# Reading the interface between a minibinder and a Rieske protein

The target is a bacterial Rieske domain-containing protein: MLHMATWEKICSIADIPQGQRKSFPLGALDILVVSAGKHFYACSNECPVGGESLEDGDLQGHVMRCQAHSCRTDLSNGKCLSEADLEIAIFPLELRDGWIWVKA

The starting design is an 85-residue minibinder: SNLFESLGAYFRFFDSPEEVEVVMSLLEEAKKDPKEAVKDVGDKIITVKRTEDKEENAYVFTITVVDKKDGDEFTITLREPKDDQ

Folding the sequences together gives this model.
């Protein structure tokens, strides 16, 4: 099965207030959109260690701490800070006309 | 088309009304001249660039805000249908 990444309209900026996040199913993917500071991040909604949802994690800056294992993930690049060589997918994100778009 | 209404969704990203006023001024400049328009306001550098989407018959305004203190940057895009009819 061949998947070609395309820009998808996810939600309005107002749907994700500062410091909040929401998950969005997109085909086989579960994408987490996170509002941190003046930035939005789009990533796989999976802890890189155990695969648990990151949505309810503890967000500090752009680092998300998984509730299940307290693993820390840098949302700017997808890298796990707690275990070497683990990472999650990061997706391109754009703000267009008040909407959040993600390329996945 | 009303770029001001579209800009309202982004007001939480600006630190002062002066920054919003500068963005509006630069958008007006970009409507007249597609050259990149740049202005300093407080600790920020704001850039507005107009490009064209010929398939959608629309202007695309790209607004970039850079914080001079730490280099933090964000970019937003607003679209306006061409209104030359």
């Amino acid at each position: 099965m061949l998947h070609m990444a395309t820009w998808e309209k996810i939600c309005s900026i107002a749907d994700i207030p500062q410091g909040q996040r929401k998950s969005f199913p997109l085909g086989a993917l579960d994408i987490l959109v996170v509002s941190a500071g003046k930035h939005f991040y789009a990533c796989s909604n999976e802890c890189p260690v155990g695969g648990e949802s990151l949505e309810d994690g503890d967000l500090q800056g752009h680092v998300m701490r998984c509730q299940a294992h307290s693993c820390r993930t840098d949302l700017s690049n997808g890298k796990c800070l707690s275990e070497a060589d683990l990472e999650i997918a990061i997706f391109p994100l754009e703000l267009r006309d008040g909407w959040i778009w993600v390329k996945a | 088309s009303n770029l001001f209404e579209s800009l309202g969704a982004y007001f939480r990203f600006f630190d002062s009304p002066e920054e919003v006023e500068v963005v509006m001024s630069l958008l007006e400049e970009a409507k007249k001249d597609p050259k990149e328009a740049v202005k300093d306001v407080g600790d920020k550098i704001i850039t507005v660039k107009r490009t064209e989407d010929k398939e959608e018959n629309a202007y695309v305004f790209t607004i970039t805000v850079v914080d001079k203190k730490d280099g933090d940057e964000f970019t937003i895009t607003l679209r306006e249908p061409k209104d030359d009819q």

The target site combines a hydrophobic patch (Ile13, Phe40 and Leu95) with Lys38, His39 and a loop carrying Asp97 and Gly98. The binder lays helix 1 over the patch and pairs strand 4 with the backbone of target Leu95 and Asp97. All structures and binding effects here are computed, not measured.

## The helix and the polar contacts

Round 1 applies S6K+T75S to the starting design. Binder Ser6, in helix 1, only grazes target Asp97, while Thr75, in strand 4, has no lasting partner. Compared with the start, the pair is predicted to enhance affinity, and it becomes the running best. Lys6 lies against target Asp97 and forms a salt bridge, while Ser75 brushes target Leu95. The charge pair is a plausible reason, but neither change is tested alone.

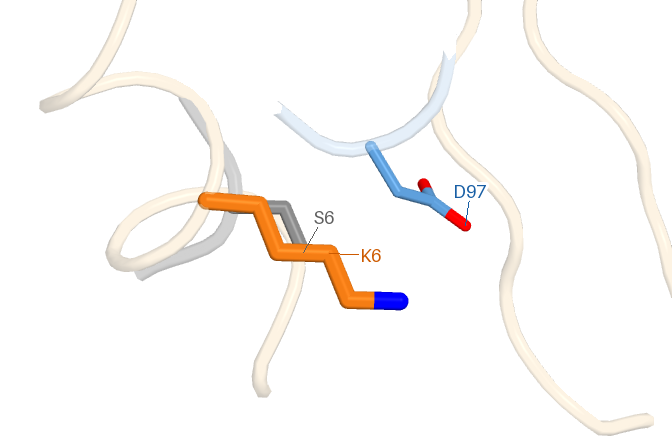
S6K beside target Asp97, with the old side chain in gray, the new one in orange and the target in blue. Here and below, any dashes link polar atoms that lie close in one sampled model; a bond that most other predictions lack is treated as absent in the text.

Round 2 makes D72A in strand 4, where binder Asp72 hydrogen-bonds to target His39. The computed call is that binding is down, so Asp72 stays. Alanine keeps no regular contact with the target, and its inability to accept that hydrogen bond probably explains the loss.

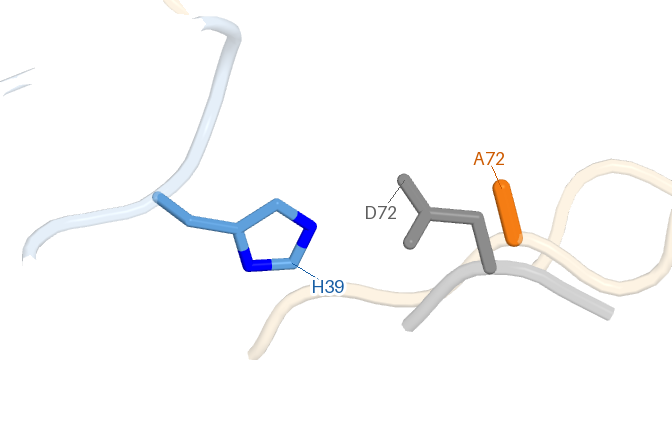
D72A beside target His39.

Round 3 tries D15T in a binder loop, where Asp15 forms a salt bridge with target Lys38. Following the change, the modelled complex shows impaired binding. Thr15 hardly reaches the lysine, and a neutral hydroxyl is likely a poor substitute for a negative charge.

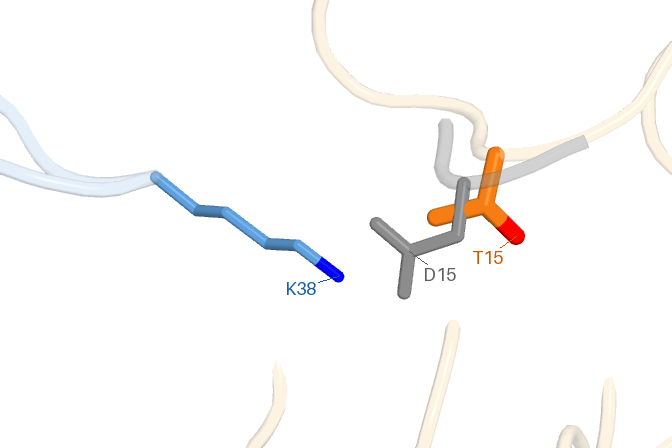
D15T beside target Lys38.

Round 4 combines K44R+L78F. Binder Lys44, in strand 2, sits near the similarly charged target Lys38, and binder Leu78, in strand 4, skims target Asp97. The predicted result for binding is a loss relative to the running best. Arg44 retains the like-charge pairing, Phe78 adds no contact, and binder Lys6 stops resting against target Asp97. Either change could be responsible.

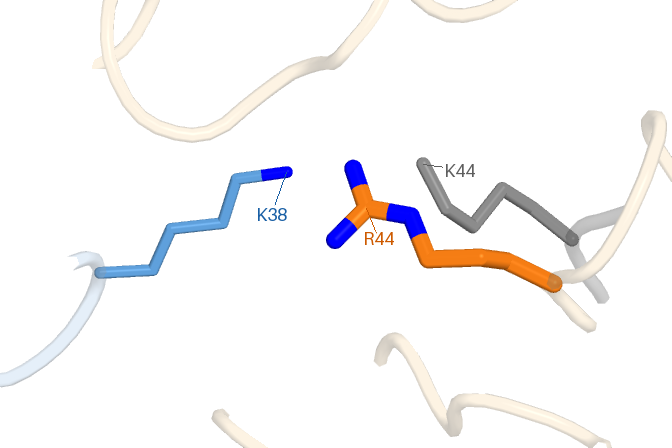
K44R beside target Lys38.

Round 5, D15I+L78R, replaces the binder's salt bridge to target Lys38 and its light touch on target Asp97. Benchmarked against the running best, the variant ranks far lower for predicted binding. It cannot be placed reliably on the target, so its contacts are unknown. Losing Asp15 probably contributes, as in round 3, though Arg78 may add a cost.

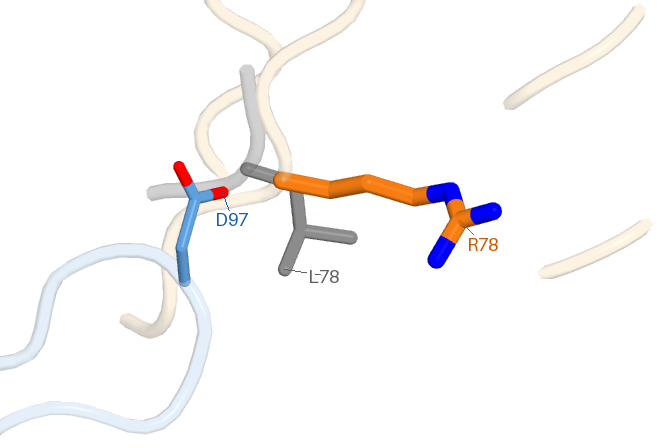
L78R near target Asp97, with the variant laid onto the earlier design's pose.

Round 6 introduces R12P+E73P. Binder Arg12 hydrogen-bonds to target Ser35 and the backbone of target Ile16, and leans on target Pro17. Binder Glu73 just reaches target His39. The pair is predicted to reduce affinity sharply compared with the running best, and no dependable bound arrangement emerges. Proline restricts the backbone and lacks an amide hydrogen, so it may disturb both helix 1 and strand 4.

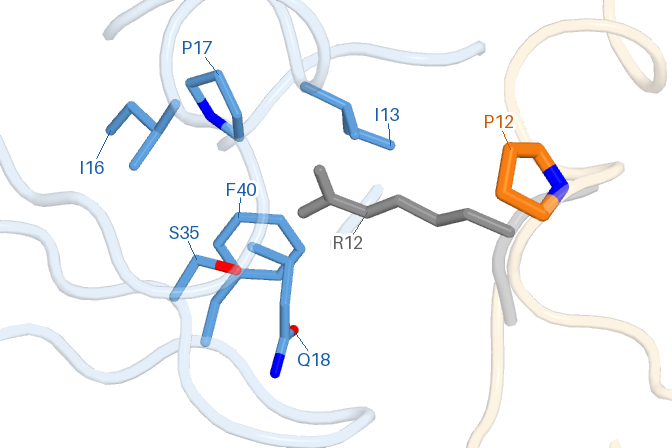
R12P among target Ile13, Ile16, Pro17, Gln18, Ser35 and Phe40.

## Along the pairing strand

Round 7 tests R79H. Binder Arg79 lies against target Asp97 and hydrogen-bonds to it through its own backbone. Here the prediction is that binding is up, and His79 joins the running best. Histidine keeps both contacts and adds a side-chain hydrogen bond to the aspartate, the likely source of the gain.

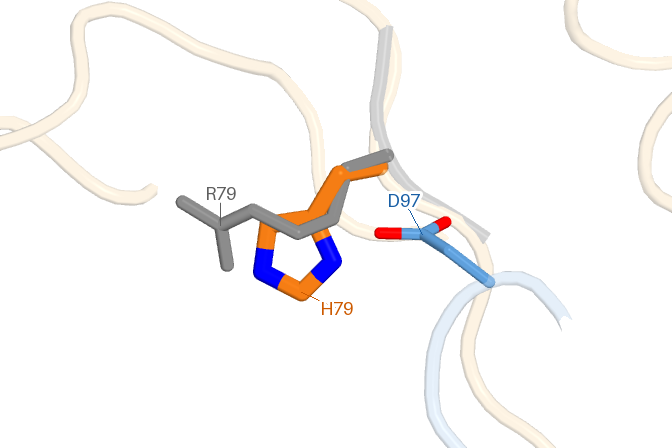
R79H beside target Asp97.

Round 8 makes L78E, at the binder leucine that skims target Asp97. Afterwards the modelled complex shows essentially unchanged binding, and Leu78 is retained. Glu78 brings a like charge near target Asp97, and the salt bridge from binder Lys6 disappears. Binder Tyr10 loses target Leu95, while binder Arg12 trades target Pro17 for Gln18, Phe40 and the Gly37 backbone. These shifts may roughly cancel.

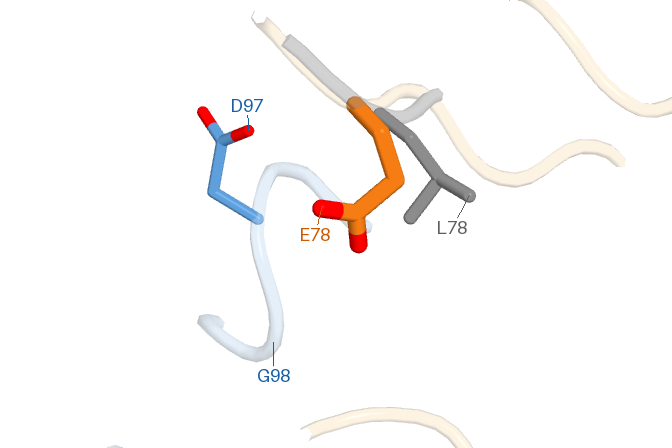
L78E near target Asp97 and Gly98.

Round 9 turns to F74G, where binder Phe74 rests against target Lys38. The computed result is a large loss of binding relative to the running best. Gly74 manages only a glancing contact with target His39. The ring probably covers the lysine's hydrocarbon stem, which glycine cannot do, and a more flexible backbone may also loosen the strand.

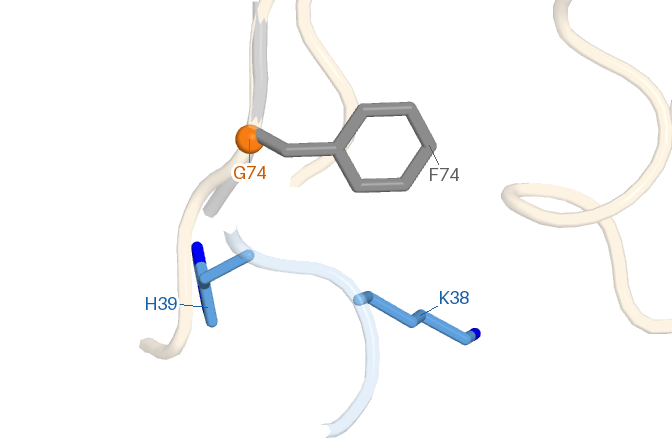
F74G beside target Lys38 and His39.

## The helix face and its neighbouring strand

Round 10 takes R12P alone, replacing the arginine that engages target Ile16, Pro17 and Ser35. Against the running best, the variant ranks lower for predicted binding. Pro12 holds no persistent target contact, which suggests that the arginine's reach matters, although helix strain could contribute. The larger drop in round 6 hints that E73P carries its own penalty.

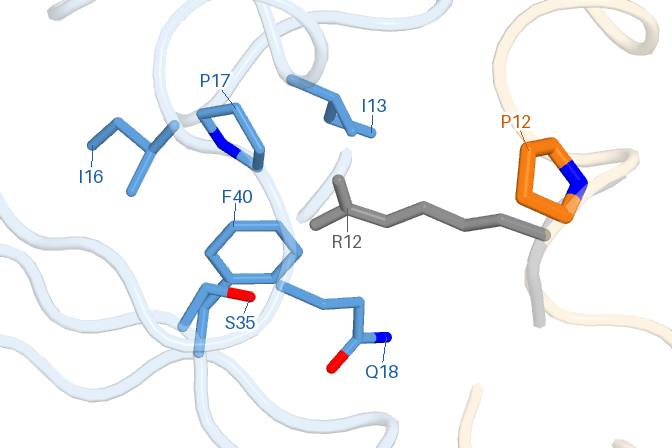
R12P with target Ile16, Pro17, Ser35 and nearby residues.

Round 11 applies Y10V+F13N to helix 1. Binder Tyr10 covers target Ile13, Leu95 and Gly98 and hydrogen-bonds to the target backbone at Asp97 and Gly98. Binder Phe13 nestles against target Ile13, Lys38 and Phe40. Compared with the running best, the pair is expected to reduce affinity. Val10 keeps only target Ile13, and Asn13 makes faint contacts, so the shorter and the more polar side chain together probably leave the patch poorly covered.

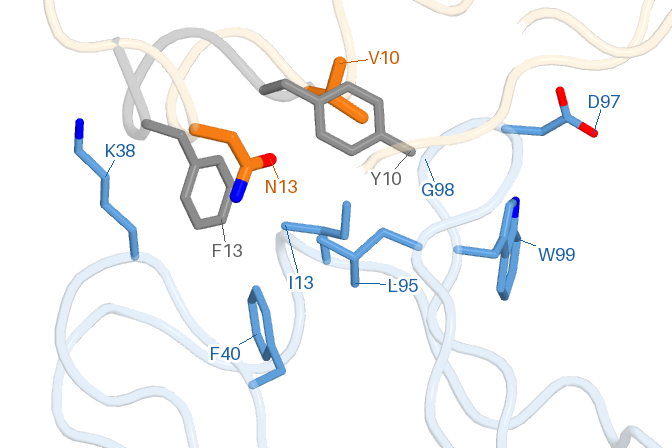
Y10V+F13N facing target Ile13, Lys38, Phe40, Leu95, Asp97, Gly98 and Trp99.

Round 12 tries E73V+F74K, at binder residues that graze target His39 and rest on target Lys38, respectively. The computed call is that binding is far down, with no trustworthy placement on the target. Exchanging the ring for a positive charge beside a lysine is a plausible cause, in keeping with round 9, but the valine's share is unknown.

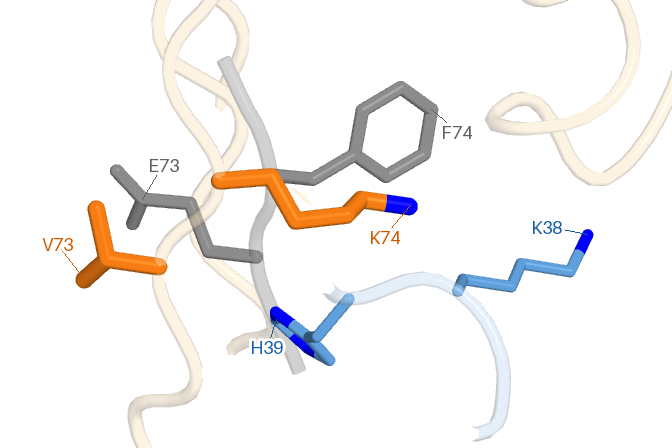
E73V+F74K near target Lys38 and His39.

Round 13 makes T77S. Binder Thr77 pairs backbone to backbone with target Leu95 and Asp97, and its hydroxyl also bonds to the backbone of that leucine. Following the change, the modelled complex shows improved binding, and Ser77 is carried forward. Serine preserves those bonds while contacts shift elsewhere. Binder Tyr10 gains a hydrogen bond to the target Leu95 backbone, and binder Phe13 settles against the same residue. Binder Arg12 moves from target Pro17 to Phe40, and binder His79 loses its side-chain bond to target Asp97. Removing a methyl group may let the helix seat more closely.

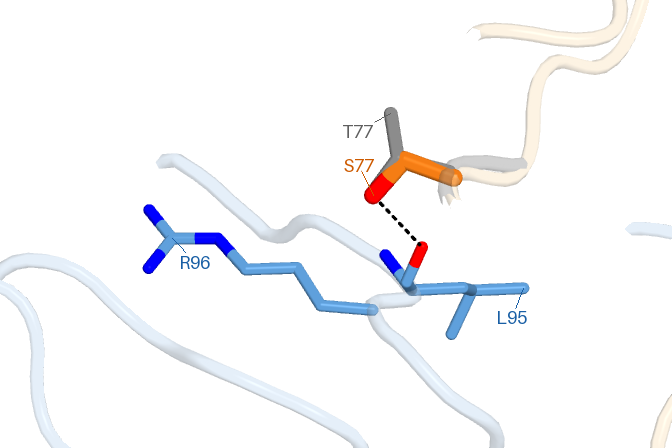
T77S beside target Leu95 and Arg96.

Round 14 is the reversal H79R. Binder His79 now lies against target Asp97 and bonds to it only through its own backbone. The predicted result for binding is parity with the running best, so His79 stays. Arginine makes the same contacts. This fits round 7: with its extra hydrogen bond gone, histidine seems to have no advantage. A residue's value can depend on the design around it.

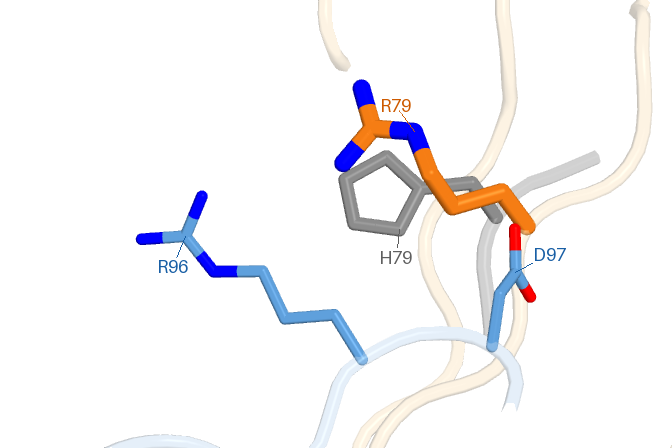
H79R beside target Arg96 and Asp97.

Round 15 pairs F13D+E73I. Binder Phe13 contacts target Ile13, Lys38, Phe40 and Leu95, while binder Glu73 lies at the fringe of target His39. Benchmarked against the running best, the variant ranks far lower for computed binding, and its position on the target is uncertain. Burying a carboxylate in a hydrophobic patch is probably costly, even with a lysine nearby, though Ile73 may also contribute.

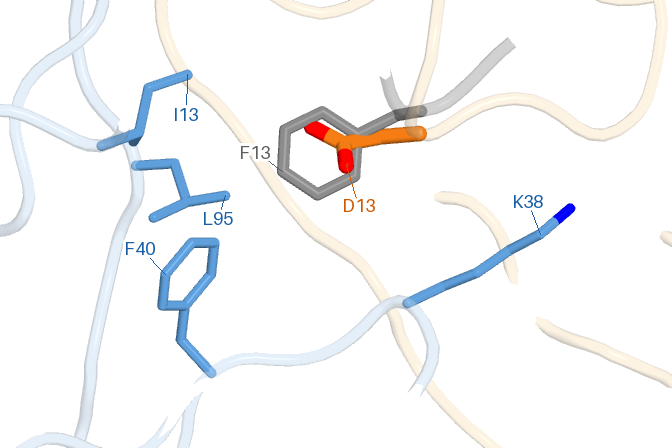
F13D among target Ile13, Lys38, Phe40 and Leu95.

## The hydrophobic patch and the target's Asp97 loop

Round 16 tests K6S+R12W. Binder Lys6 forms the salt bridge with target Asp97, and binder Arg12 bonds to target Ile16 and Ser35 while touching Phe40. The pair is predicted to reduce affinity greatly compared with the running best. Ser6 scarcely meets the aspartate, and Trp12 lies on target Ile13, Gln18 and Phe40 without arginine's hydrogen bonds. Binder His79 regains its side-chain bond to target Asp97, but binder Phe13 and Asp72 lose their packing against target Ile13 and His39, respectively. The added bulk apparently cannot repay the loss of two polar anchors.

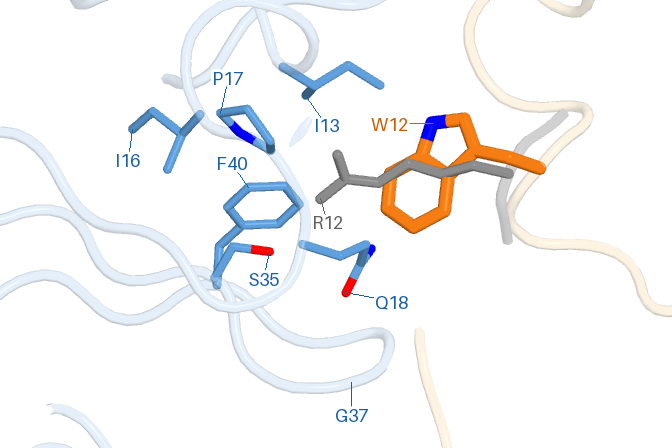
R12W among target Ile13, Ile16, Pro17, Gln18, Ser35, Gly37 and Phe40.

Round 17 makes Y10F+F13L. Binder Tyr10 sits on target Ile13, Leu95, Asp97 and Gly98, bonding to the backbone of the latter three. Binder Phe13 touches target Ile13, Lys38, Phe40 and Leu95. The prediction is that binding is up, and both changes enter the running best.

Phe10 gives up the hydroxyl's bonds but keeps the packing and adds target Arg96. Leu13 retains only target Ile13 and a bond from its own backbone to target Lys38. Binder Arg12 leaves target Phe40 for Pro17 and Ile13, bonding to the latter's backbone, and binder Ser77 loses its side-chain bond to target Leu95. The contacts alone do not explain the gain. Unlike the pair in round 11, both residues remain sizeable and hydrophobic, which may permit a better fit.

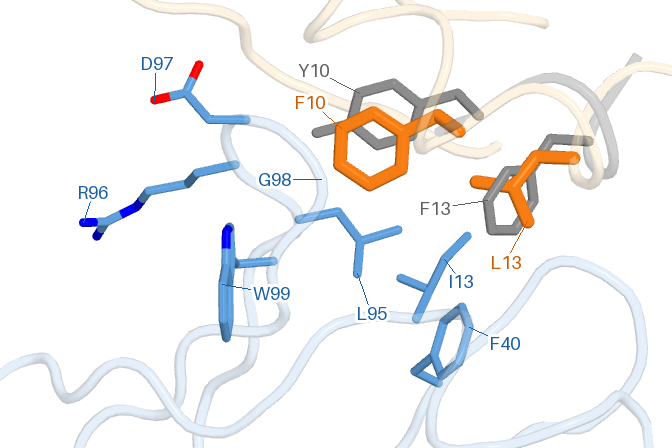
Y10F+F13L facing target Ile13, Phe40 and the stretch from Leu95 to Trp99.

Round 18 tries L78K, where binder Leu78 still only brushes target Asp97. Following the change, the modelled complex shows severely impaired binding. Lys78 forms no salt bridge, and binder Lys6 loses both its bridge and its packing with the aspartate. The new charge may displace Lys6. Since round 8 loses that bridge without a net penalty, this is at most a partial explanation.

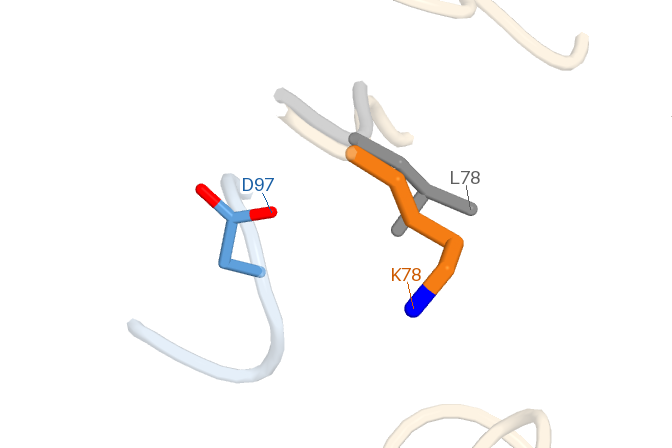
L78K beside target Asp97.

## The whole interface

The overall best design carries S6K+Y10F+F13L+T75S+T77S+R79H: SNLFEKLGAFFRLFDSPEEVEVVMSLLEEAKKDPKEAVKDVGDKIITVKRTEDKEENAYVFTITVVDKKDGDEFSISLHEPKDDQ

It ranks far above the start for predicted binding, and its interface is modelled with confidence.

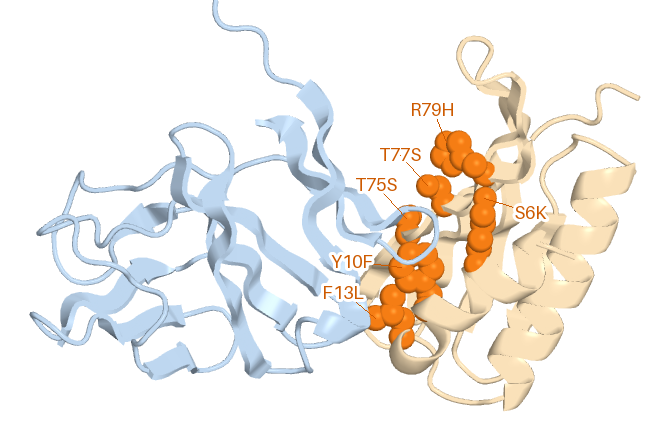
The final complex, with the target in pale blue, the binder in pale orange and side chains that differ from the start as orange spheres.

Against this target, the predictions favor a helix with substantial hydrophobic side chains at binder positions 10 and 13, with phenylalanine and leucine the best pair tried. Beside it, strand 4 pairs with the target backbone at position 77, preferably through serine, and sets Ile76 against target Leu95 and Phe74 against target Lys38. Once Ser77 is present, either histidine or arginine serves at binder position 79.

Around that core, they favor matched polar partners: binder Lys6 for target Asp97, binder Asp15 for target Lys38, binder Asp72 for target His39, and binder Arg12 for target Ser35 and the backbone of target Ile13 and Ile16. They disfavor removing these partners, putting proline at binder position 12, stripping the ring from 74 or placing lysine at 78. Variants with a polar residue at binder position 13 also fare poorly in prediction, though each carries a second change.